# Designing a minibinder against a DinB-like domain-containing protein

Target sequence: MDRERRAELIKRYREGPAAIEQAVAECSEADLDRSLEGWTPRQVVHHTADSEMTSAIRLRKLLAEERPVIPGYDEELFARRLHYGERPLQGSLTAIRGARESSASLLDQLSEEEWAREGTHAESGPYSVQTWLEIYAAHCHDHAEQIRRARRP

Starting binder sequence: SEEEERERLMREGYRLYEALKRAVKKSGKGSKEETKAAKKALKRFFIRNPQIKIGLRELFPDDPVMEMNYF

Structure prediction before any mutation:
Amino acid sequence: MDRERRAELIKRYREGPAAIEQAVAECSEADLDRSLEGWTPRQVVHHTADSEMTSAIRLRKLLAEERPVIPGYDEELFARRLHYGERPLQGSLTAIRGARESSASLLDQLSEEEWAREGTHAESGPYSVQTWLEIYAAHCHDHAEQIRRARRP
Amino acid sequence: SEEEERERLMREGYRLYEALKRAVKKSGKGSKEETKAAKKALKRFFIRNPQIKIGLRELFPDDPVMEMNYF
């Protein structure tokens, strides 16, 4: 991955929490529990938080361990078992921002060798720090749009 | 070329998306297992090729299948 593309992805990564926060700020209380065909905005926020905490650990394992195995998880099961339809949002919004701010400071320190470090995702195979960035740079922005779409009549 | 490889990957992603669409349209217990397998295959593909997910999203912006929560 060239340095210009990486810098662009890091910028998108840093902007992610604000995108989620803005999408939530646009919701009325009633909007949070609306669903057309998928998850409600409330469920999306809690998923985003759990995914962001997971991603923070994945990054650390890729950098600290030799060729780690990165477990997947069942997102639908988590939505059911972790009460995504009920919990207030603030703890999850805080987790999204905290995980991202902590990880972004770590990204600022990486050498080219560290960007190339990889492990194995249990479900998909090879998984590098560069793969991680490409995924999570988009993640919050995709979910911000999902929140907006879920509240549409 | 890079463009040819992207086109190949877009076709592969589209094939997996269509398989999921077909599985979702079916009913019954067999279709639930087929849907689970199709979601898993598409998840694997998008983890490997996140830029292709973006491209498919642009083609199908309103399809809830493209709002997969797989990360």

All structures here, and every verdict on whether binding rises, falls or holds, come from computation rather than measurement.

## Arg47, Lys48, Lys51 and Pro69

What happens to the binder with arginine in place of Ile47, lysine in place of both Arg48 and Gln51, and proline in place of Asn69?

Result: Predicted affinity is lower. Neither this candidate nor the starting design docks convincingly, so contacts cannot explain the difference. The starting design remains the parent sequence, the best so far, on which each candidate is built.

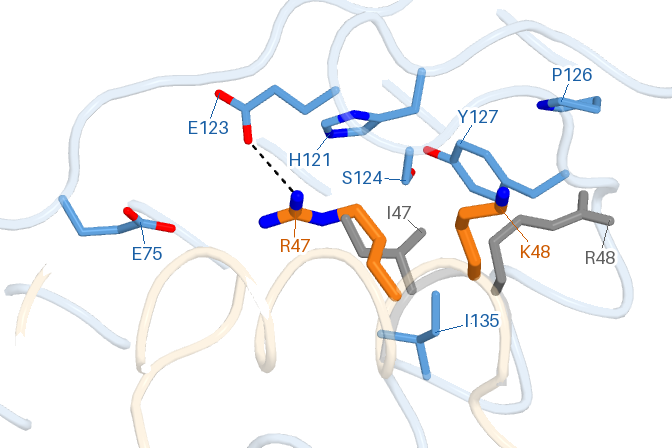
Binder Ile47 to arginine and Arg48 to lysine near target Glu123, Ser124 and Tyr127, with old side chains gray, new ones orange and target residues blue. Throughout, dashed lines are the polar contacts of just the one model drawn; the discussion ignores those that don't recur across predictions.

## Val44 and Asp67

What comes of valine in place of Arg44 and aspartate in place of Glu67?

Result: The pair is predicted to strengthen binding, and a defined pose emerges. Val44, in the binder's second helix, rests against target Glu123 and Ser124. Asp67, in the binder's tail loop, forms a salt bridge with target Arg149 and a hydrogen bond with Gln146, despite lying near the like-charged Asp142. Either replacement could be responsible, and both are kept.

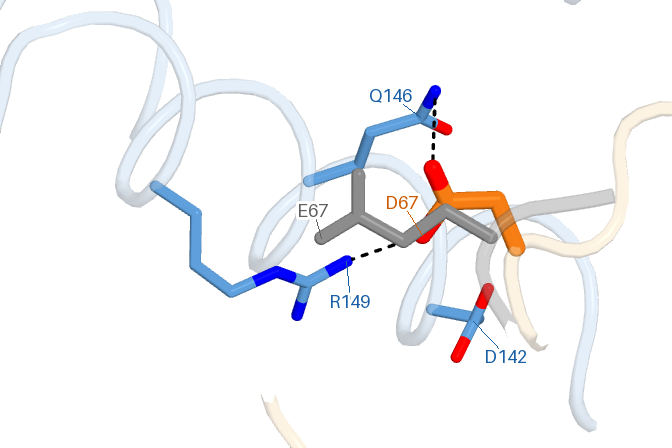
Binder Glu67 to aspartate, with target Asp142, Gln146 and Arg149.

## His44, Leu68 and Arg71

How does the binder fare with histidine in place of Val44, leucine in place of Met68 and arginine in place of Phe71?

Result: The modelled interaction gets much weaker, and the pose becomes uncertain. In the parent sequence, the tail's Met68 lies against target Ala138, His139 and Asp142, while Phe71 covers Ile135 and Tyr136. Arginine probably suits that nonpolar patch poorly, though the other replacements may contribute.

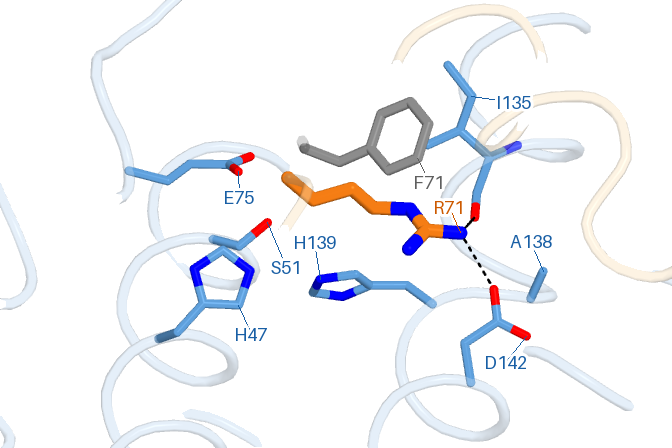
Binder Phe71 to arginine, with target Ser51, Ile135 and His139.

## Phe43 and His67

What about phenylalanine in place of Lys43 and histidine in place of Asp67?

Result: Predicted binding is sharply reduced, with no reliable docking. The parent's Lys43, on the second helix, pairs with target Glu75 and Glu123 and hydrogen-bonds to the Tyr73 backbone. Its Asp67 pairs with target Arg149. Removing both charges plausibly costs two anchors at once.

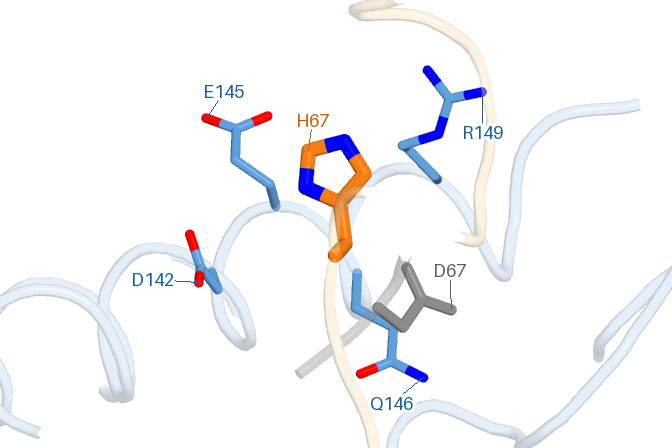
Binder Asp67 to histidine, with target Asp142, Gln146 and Arg149.

## His47, Tyr48, Lys66 and Thr67

What follows from histidine in place of Ile47, tyrosine in place of Arg48, lysine in place of Met66 and threonine in place of Asp67?

Result: Predicted affinity is far lower, and the binder has no clear placement. The parent's Ile47 sits on target strand residues His121, Ser124 and Tyr127, and its Arg48 hydrogen-bonds to the Ser124 backbone. Met66 only grazes the target. Disturbing the strand contacts or removing Asp67's charge could each explain the drop.

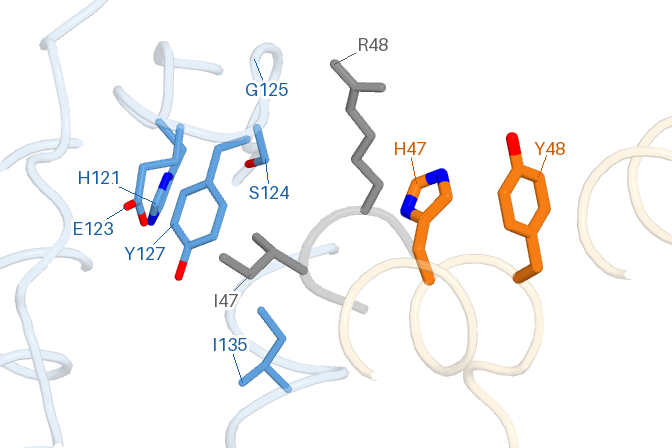
Binder Ile47 to histidine and Arg48 to tyrosine, laid onto the parent's pose near target His121, Ser124 and Tyr127.

## Ile57, Tyr68, Glu70 and Trp71

What is the effect of isoleucine in place of Arg57, tyrosine in place of Met68, glutamate in place of Tyr70 and tryptophan in place of Phe71?

Result: This set is expected to reduce affinity greatly, and it yields no trustworthy pose. Isoleucine cannot make the salt bridge that Arg57, on the third helix, forms with target Asp142. Glu70 adds a negative charge where tyrosine brushes target Glu75, and larger rings at 68 and 71 may crowd the tail.

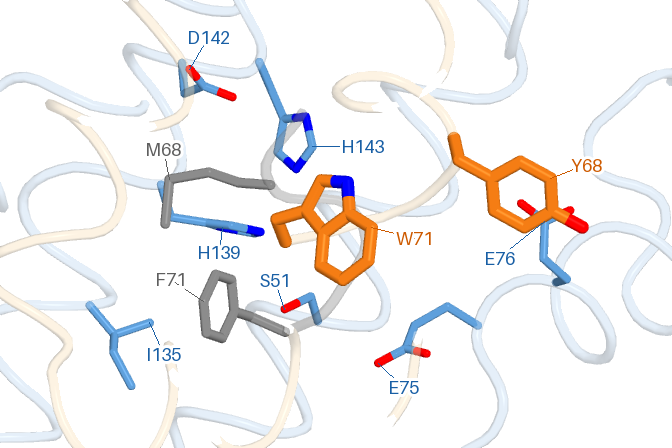
Binder Met68 to tyrosine and Phe71 to tryptophan, laid onto the parent's pose near target Ile135, His139 and Asp142.

## Leu68 and Asp69

How do leucine in place of Met68 and aspartate in place of Asn69 affect binding?

Result: They are predicted to weaken it, leaving the docking unresolved. The parent's Asn69 leans on target Trp39 and hydrogen-bonds to Gln146. Aspartate has a similar shape but is charged and lacks the amide's hydrogen-bond donor. Branched leucine may also fit less well than flexible methionine.

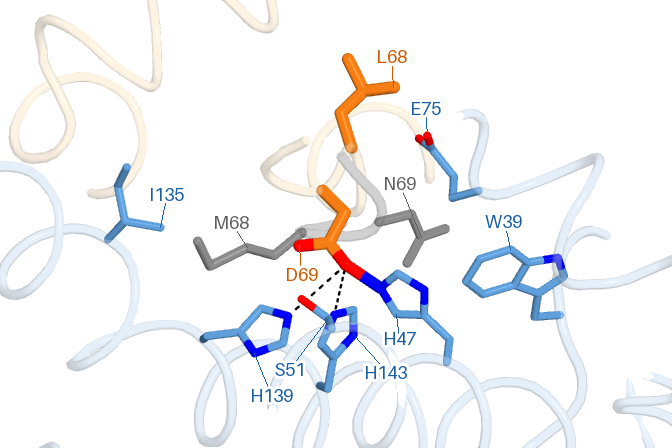
Binder Met68 to leucine and Asn69 to aspartate, with target Trp39, His139 and His143.

## Gly27, His53 and Ala59

What happens with glycine in place of Ser27, histidine in place of Lys53 and alanine in place of Leu59?

Result: Predicted binding is improved, although the contacts do not show why. Binder positions 27, in a loop, and 59, in the third helix, have no lasting target contact before or after. His53 gives up lysine's salt bridge with target Asp142, and binder Pro64 leaves target Glu37. All three replacements pass into the parent sequence.

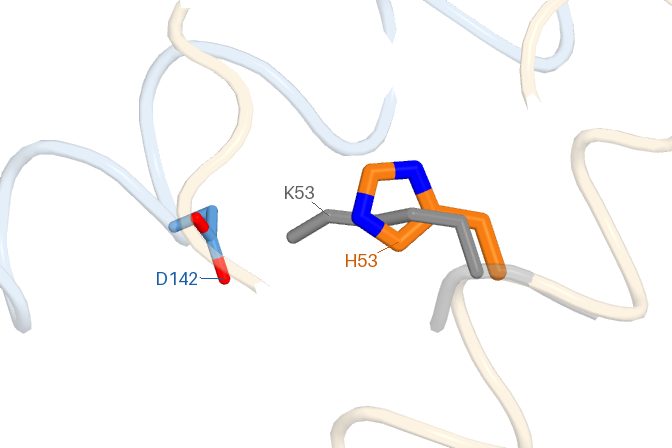
Binder Lys53 to histidine, with target Asp142.

## Ala69 and Tyr71

What do alanine in place of Asn69 and tyrosine in place of Phe71 do?

Result: The modelled interaction gets weaker. Tyr71 retains phenylalanine's packing on target Ile135 and Tyr136 and its backbone hydrogen bonds to Ser51 and Tyr73. Ala69, however, loses target Trp39 and Gln146 and merely skims His143. That makes position 69 the likelier cause, though it is not tested alone here.

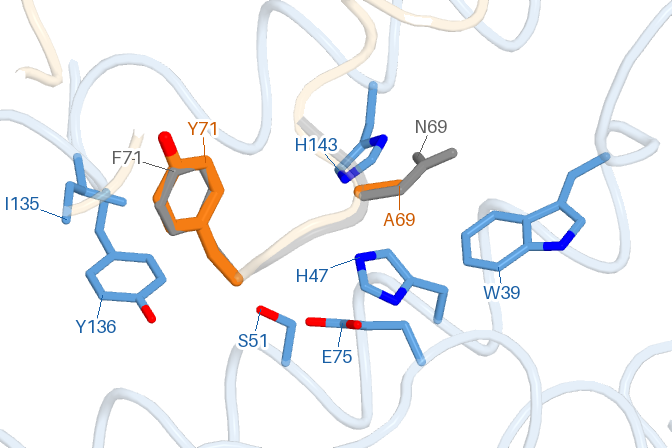
Binder Asn69 to alanine and Phe71 to tyrosine, with target Trp39, Ile135 and Tyr136.

## Leu44 and Glu67

How does a candidate with leucine in place of Val44 and glutamate in place of Asp67 compare?

Result: Its predicted affinity is much lower, and it finds no dependable pose. Each replacement preserves chemical character but adds a carbon. Size may therefore matter where valine meets target Ser124, where aspartate meets Gln146 and Arg149, or at both sites.

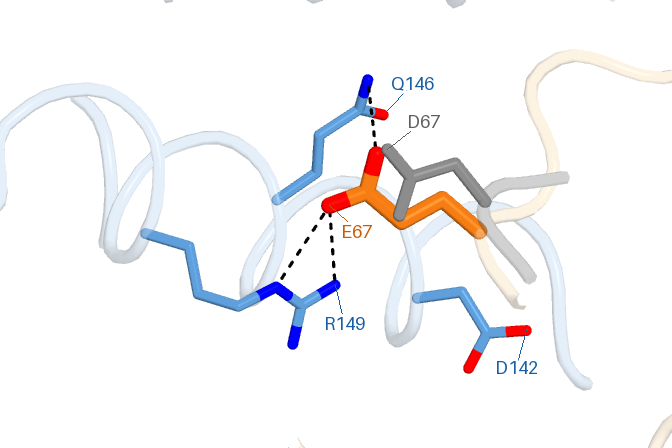
Binder Asp67 to glutamate, with target Asp142, Gln146 and Arg149.

## Gln61

What does glutamine in place of Pro61 do?

Result: This replacement is predicted to weaken binding greatly. The loop loses its backbone hydrogen bond from position 61 to target Arg149. Farther along, binder Asp67 loses its hydrogen bond to target Gln146, and Met68 slips off Ala138. New contacts, including one from binder His53 to target Asp142, do not compensate. Proline's rigid ring probably helps hold the tail in shape.

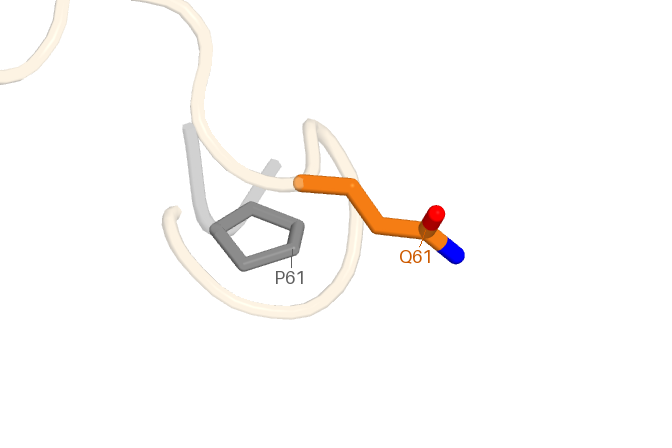
Binder Pro61 to glutamine, with no target residue close enough to draw.

## Ile69 and Phe70

What comes of isoleucine in place of Asn69 and phenylalanine in place of Tyr70?

Result: Predicted binding is reduced. Phe70 packs against target Trp39, His47, Glu75 and His143, far more than tyrosine does. Yet Ile69 holds no contact, and target Gln146 loses its hydrogen bonds with both binder positions 67 and 69. The added packing apparently does not make up for these polar links.

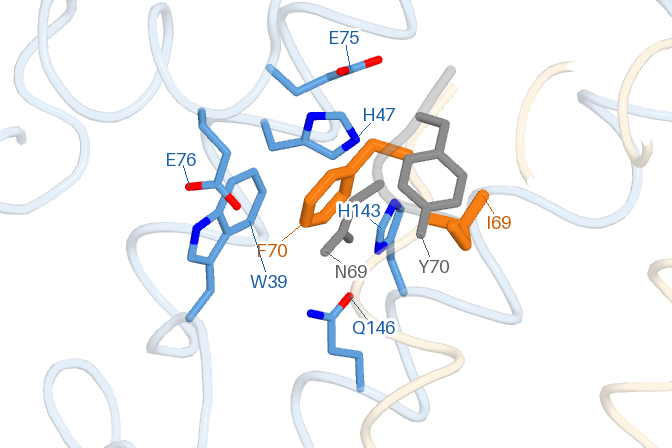
Binder Asn69 to isoleucine and Tyr70 to phenylalanine, with target Trp39, His47, His143 and Gln146.

## Lys47, Met48, Asn51 and Asn68

What about lysine in place of Ile47, methionine in place of Arg48, and asparagine in place of both Gln51 and Met68?

Result: The modelled interaction gets far weaker, with no settled pose. The parent's Gln51 scarcely reaches the target, but its Ile47 lies on target Tyr127 and its Met68 on Ile135 and Ala138. Polar side chains probably suit those surfaces poorly, and methionine cannot reproduce Arg48's hydrogen bond.

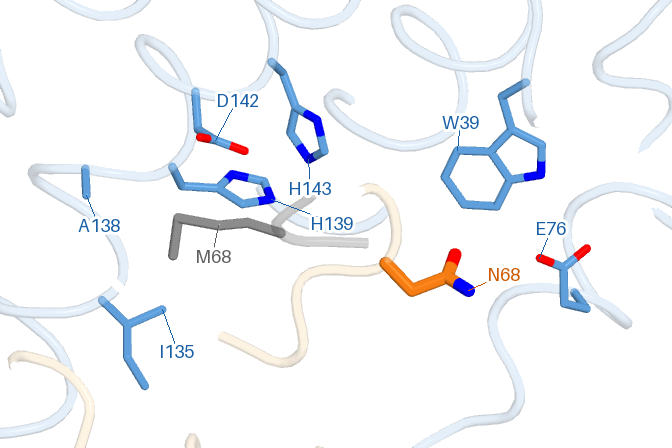
Binder Met68 to asparagine, laid onto the parent's pose near target Ile135, Ala138 and His139.

## Met51, Val54, Glu62 and Ile71

What follows from methionine in place of Gln51, valine in place of Ile54, glutamate in place of Asp62 and isoleucine in place of Phe71?

Result: The combination is expected to enhance affinity. Met51, in the third helix, packs against target Glu134, which glutamine only brushes. Ile71 keeps phenylalanine's contacts, adding packing on target His139 and a backbone hydrogen bond to His47. Glu62 preserves the salt bridge to target Arg152, and Val54 stays peripheral. Closer packing may explain the gain, but no single replacement can be credited. All four carry forward.

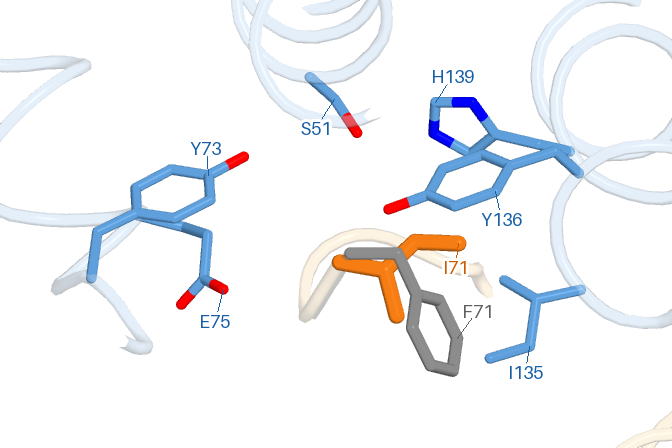
Binder Phe71 to isoleucine, with target Ser51, Tyr73, Ile135, Tyr136 and His139.

## Gly62

How does glycine in place of Glu62 affect the interface?

Result: Predicted affinity is much lower. Glycine loses the salt bridge with target Arg152 and most contact with Arg149, and neighboring binder Pro61 loses its hydrogen bond. Since aspartate and glutamate both make the bridge, negative charge seems important here, though glycine may also loosen the loop.

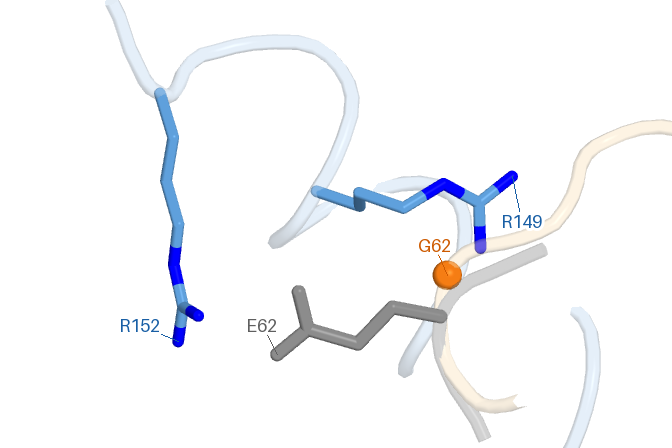
Binder Glu62 to glycine, with target Arg149 and Arg152.

## Gly69

And glycine in place of Asn69?

Result: Predicted binding is greatly reduced. The contacts with target Trp39 and Gln146 vanish, and binder Pro50 and Glu62 lose packing elsewhere. This lone replacement supports the idea that asparagine helps seat the tail, with its amide both lying against a ring and making a hydrogen bond.

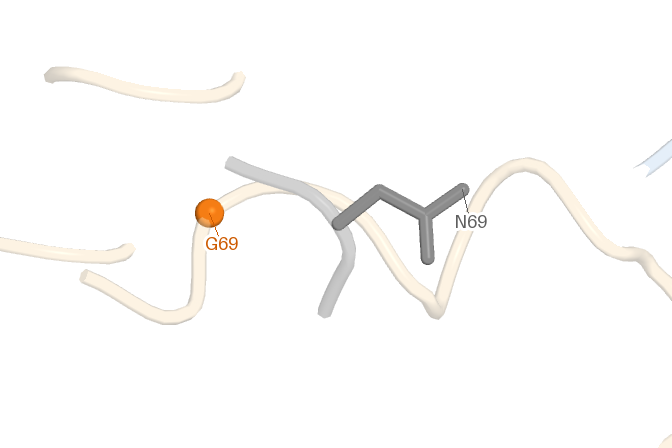
Binder Asn69 to glycine, with the old binder laid onto the new pose and no target residue close enough to draw.

## Ser47 and His69

What happens with serine in place of Ile47 and histidine in place of Asn69?

Result: The modelled interaction gets much weaker, and the docking is no longer credible. Serine offers little to pack against target His121, Ser124 and Tyr127. Histidine can hydrogen-bond, but its ring may not fit asparagine's spot by target Trp39 and Gln146.

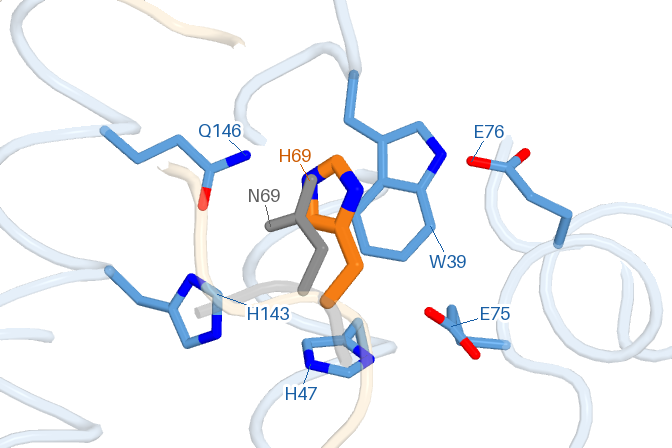
Binder Asn69 to histidine, with target Trp39, His143 and Gln146.

## Ile54 and Ala68

What is the effect of isoleucine in place of Val54 and alanine in place of Met68?

Result: The pair is predicted to weaken binding severely. Ile54 makes firmer contact with target Ala138. Ala68 keeps the backbone hydrogen bonds to target Asp142 and His143 but no longer reaches Ile135, Ala138 or His139. Earlier parents carry Ile54, so the missing methionine side chain is the likelier cause.

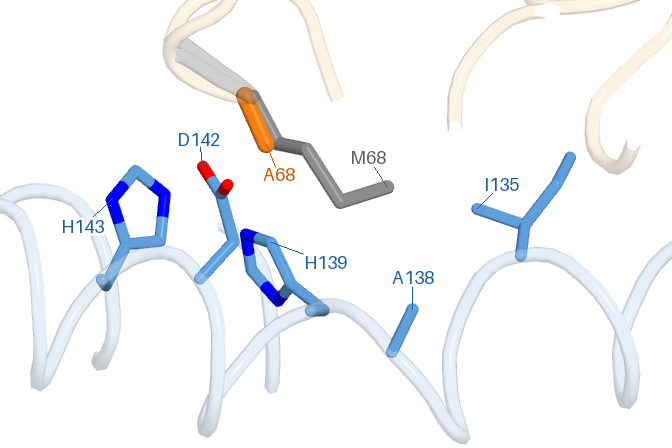
Binder Met68 to alanine, with target Ile135, Ala138, His139, Asp142 and His143.

## Lys17

What does lysine in place of Tyr17 do?

Result: Predicted affinity is higher, and the replacement is kept. Position 17, in the first helix, has no persistent target contact with either residue, so the effect appears indirect. Binder Lys39 gains a salt bridge with target Glu76, while Pro61 loses its hydrogen bond to target Arg149, suggesting that this bond is dispensable.

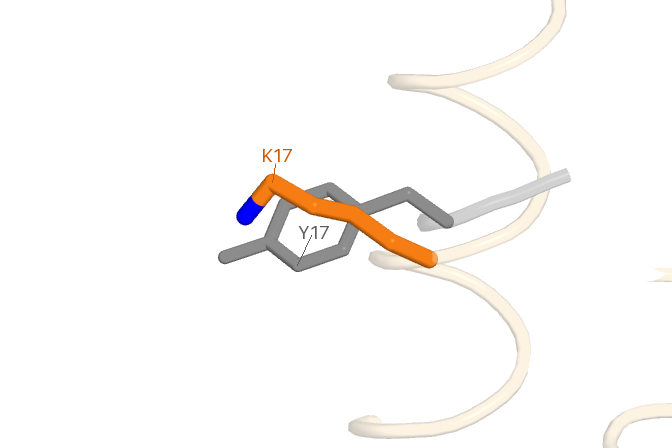
Binder Tyr17 to lysine, with no target residue close enough to draw.

## The final design

The Lys17 candidate is the best overall, with a confidently modelled interface and far higher predicted affinity than the start. It carries Lys17, Gly27, Val44, Met51, His53, Val54, Ala59, Glu62, Asp67 and Ile71.

Final sequence: SEEEERERLMREGYRLKEALKRAVKKGGKGSKEETKAAKKALKVFFIRNPMIHVGLREAFPEDPVMDMNYI

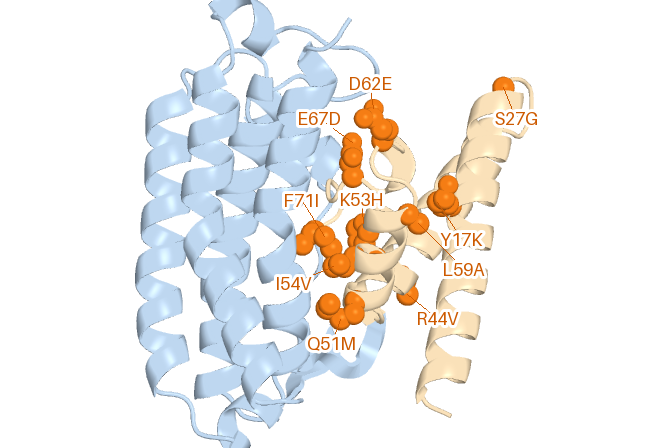
The final complex, with the target pale blue, the binder pale orange and side chains that differ from the start as orange spheres.

## What this target wants

The predictions favor a binder whose tail carries much of the interface. They prefer long, flexible Met68 against target Ile135, Ala138 and His139, and nonpolar Ile71 against Ile135 and Tyr136, with both adding backbone hydrogen bonds. Position 69 favors asparagine's neutral amide by target Trp39 and Gln146. Acidic residues at binder positions 62 and 67 complement target Arg152 and Arg149, and Pro61 probably steadies the loop.

On the second helix, the predictions favor compact Val44 and nonpolar Ile47 against the target surface around Ser124, with Arg48 bonding to its backbone. Binder Lys39 and Lys43 meet target Glu76, Glu75 and Glu123. On the third helix, Pro50 and Met51 pack by target Glu134, and Arg57 pairs with Asp142. Many of these preferences rest on grouped replacements and are less certain individually.

The predictions argue against removing the charge at binder position 62 or 67, or replacing Pro61, Met68 or Asn69. They also disfavor polar residues at 47, larger ones at 44, and arginine or tryptophan at 71. Extra packing seems a poor trade when it costs the hydrogen bonds to target Gln146.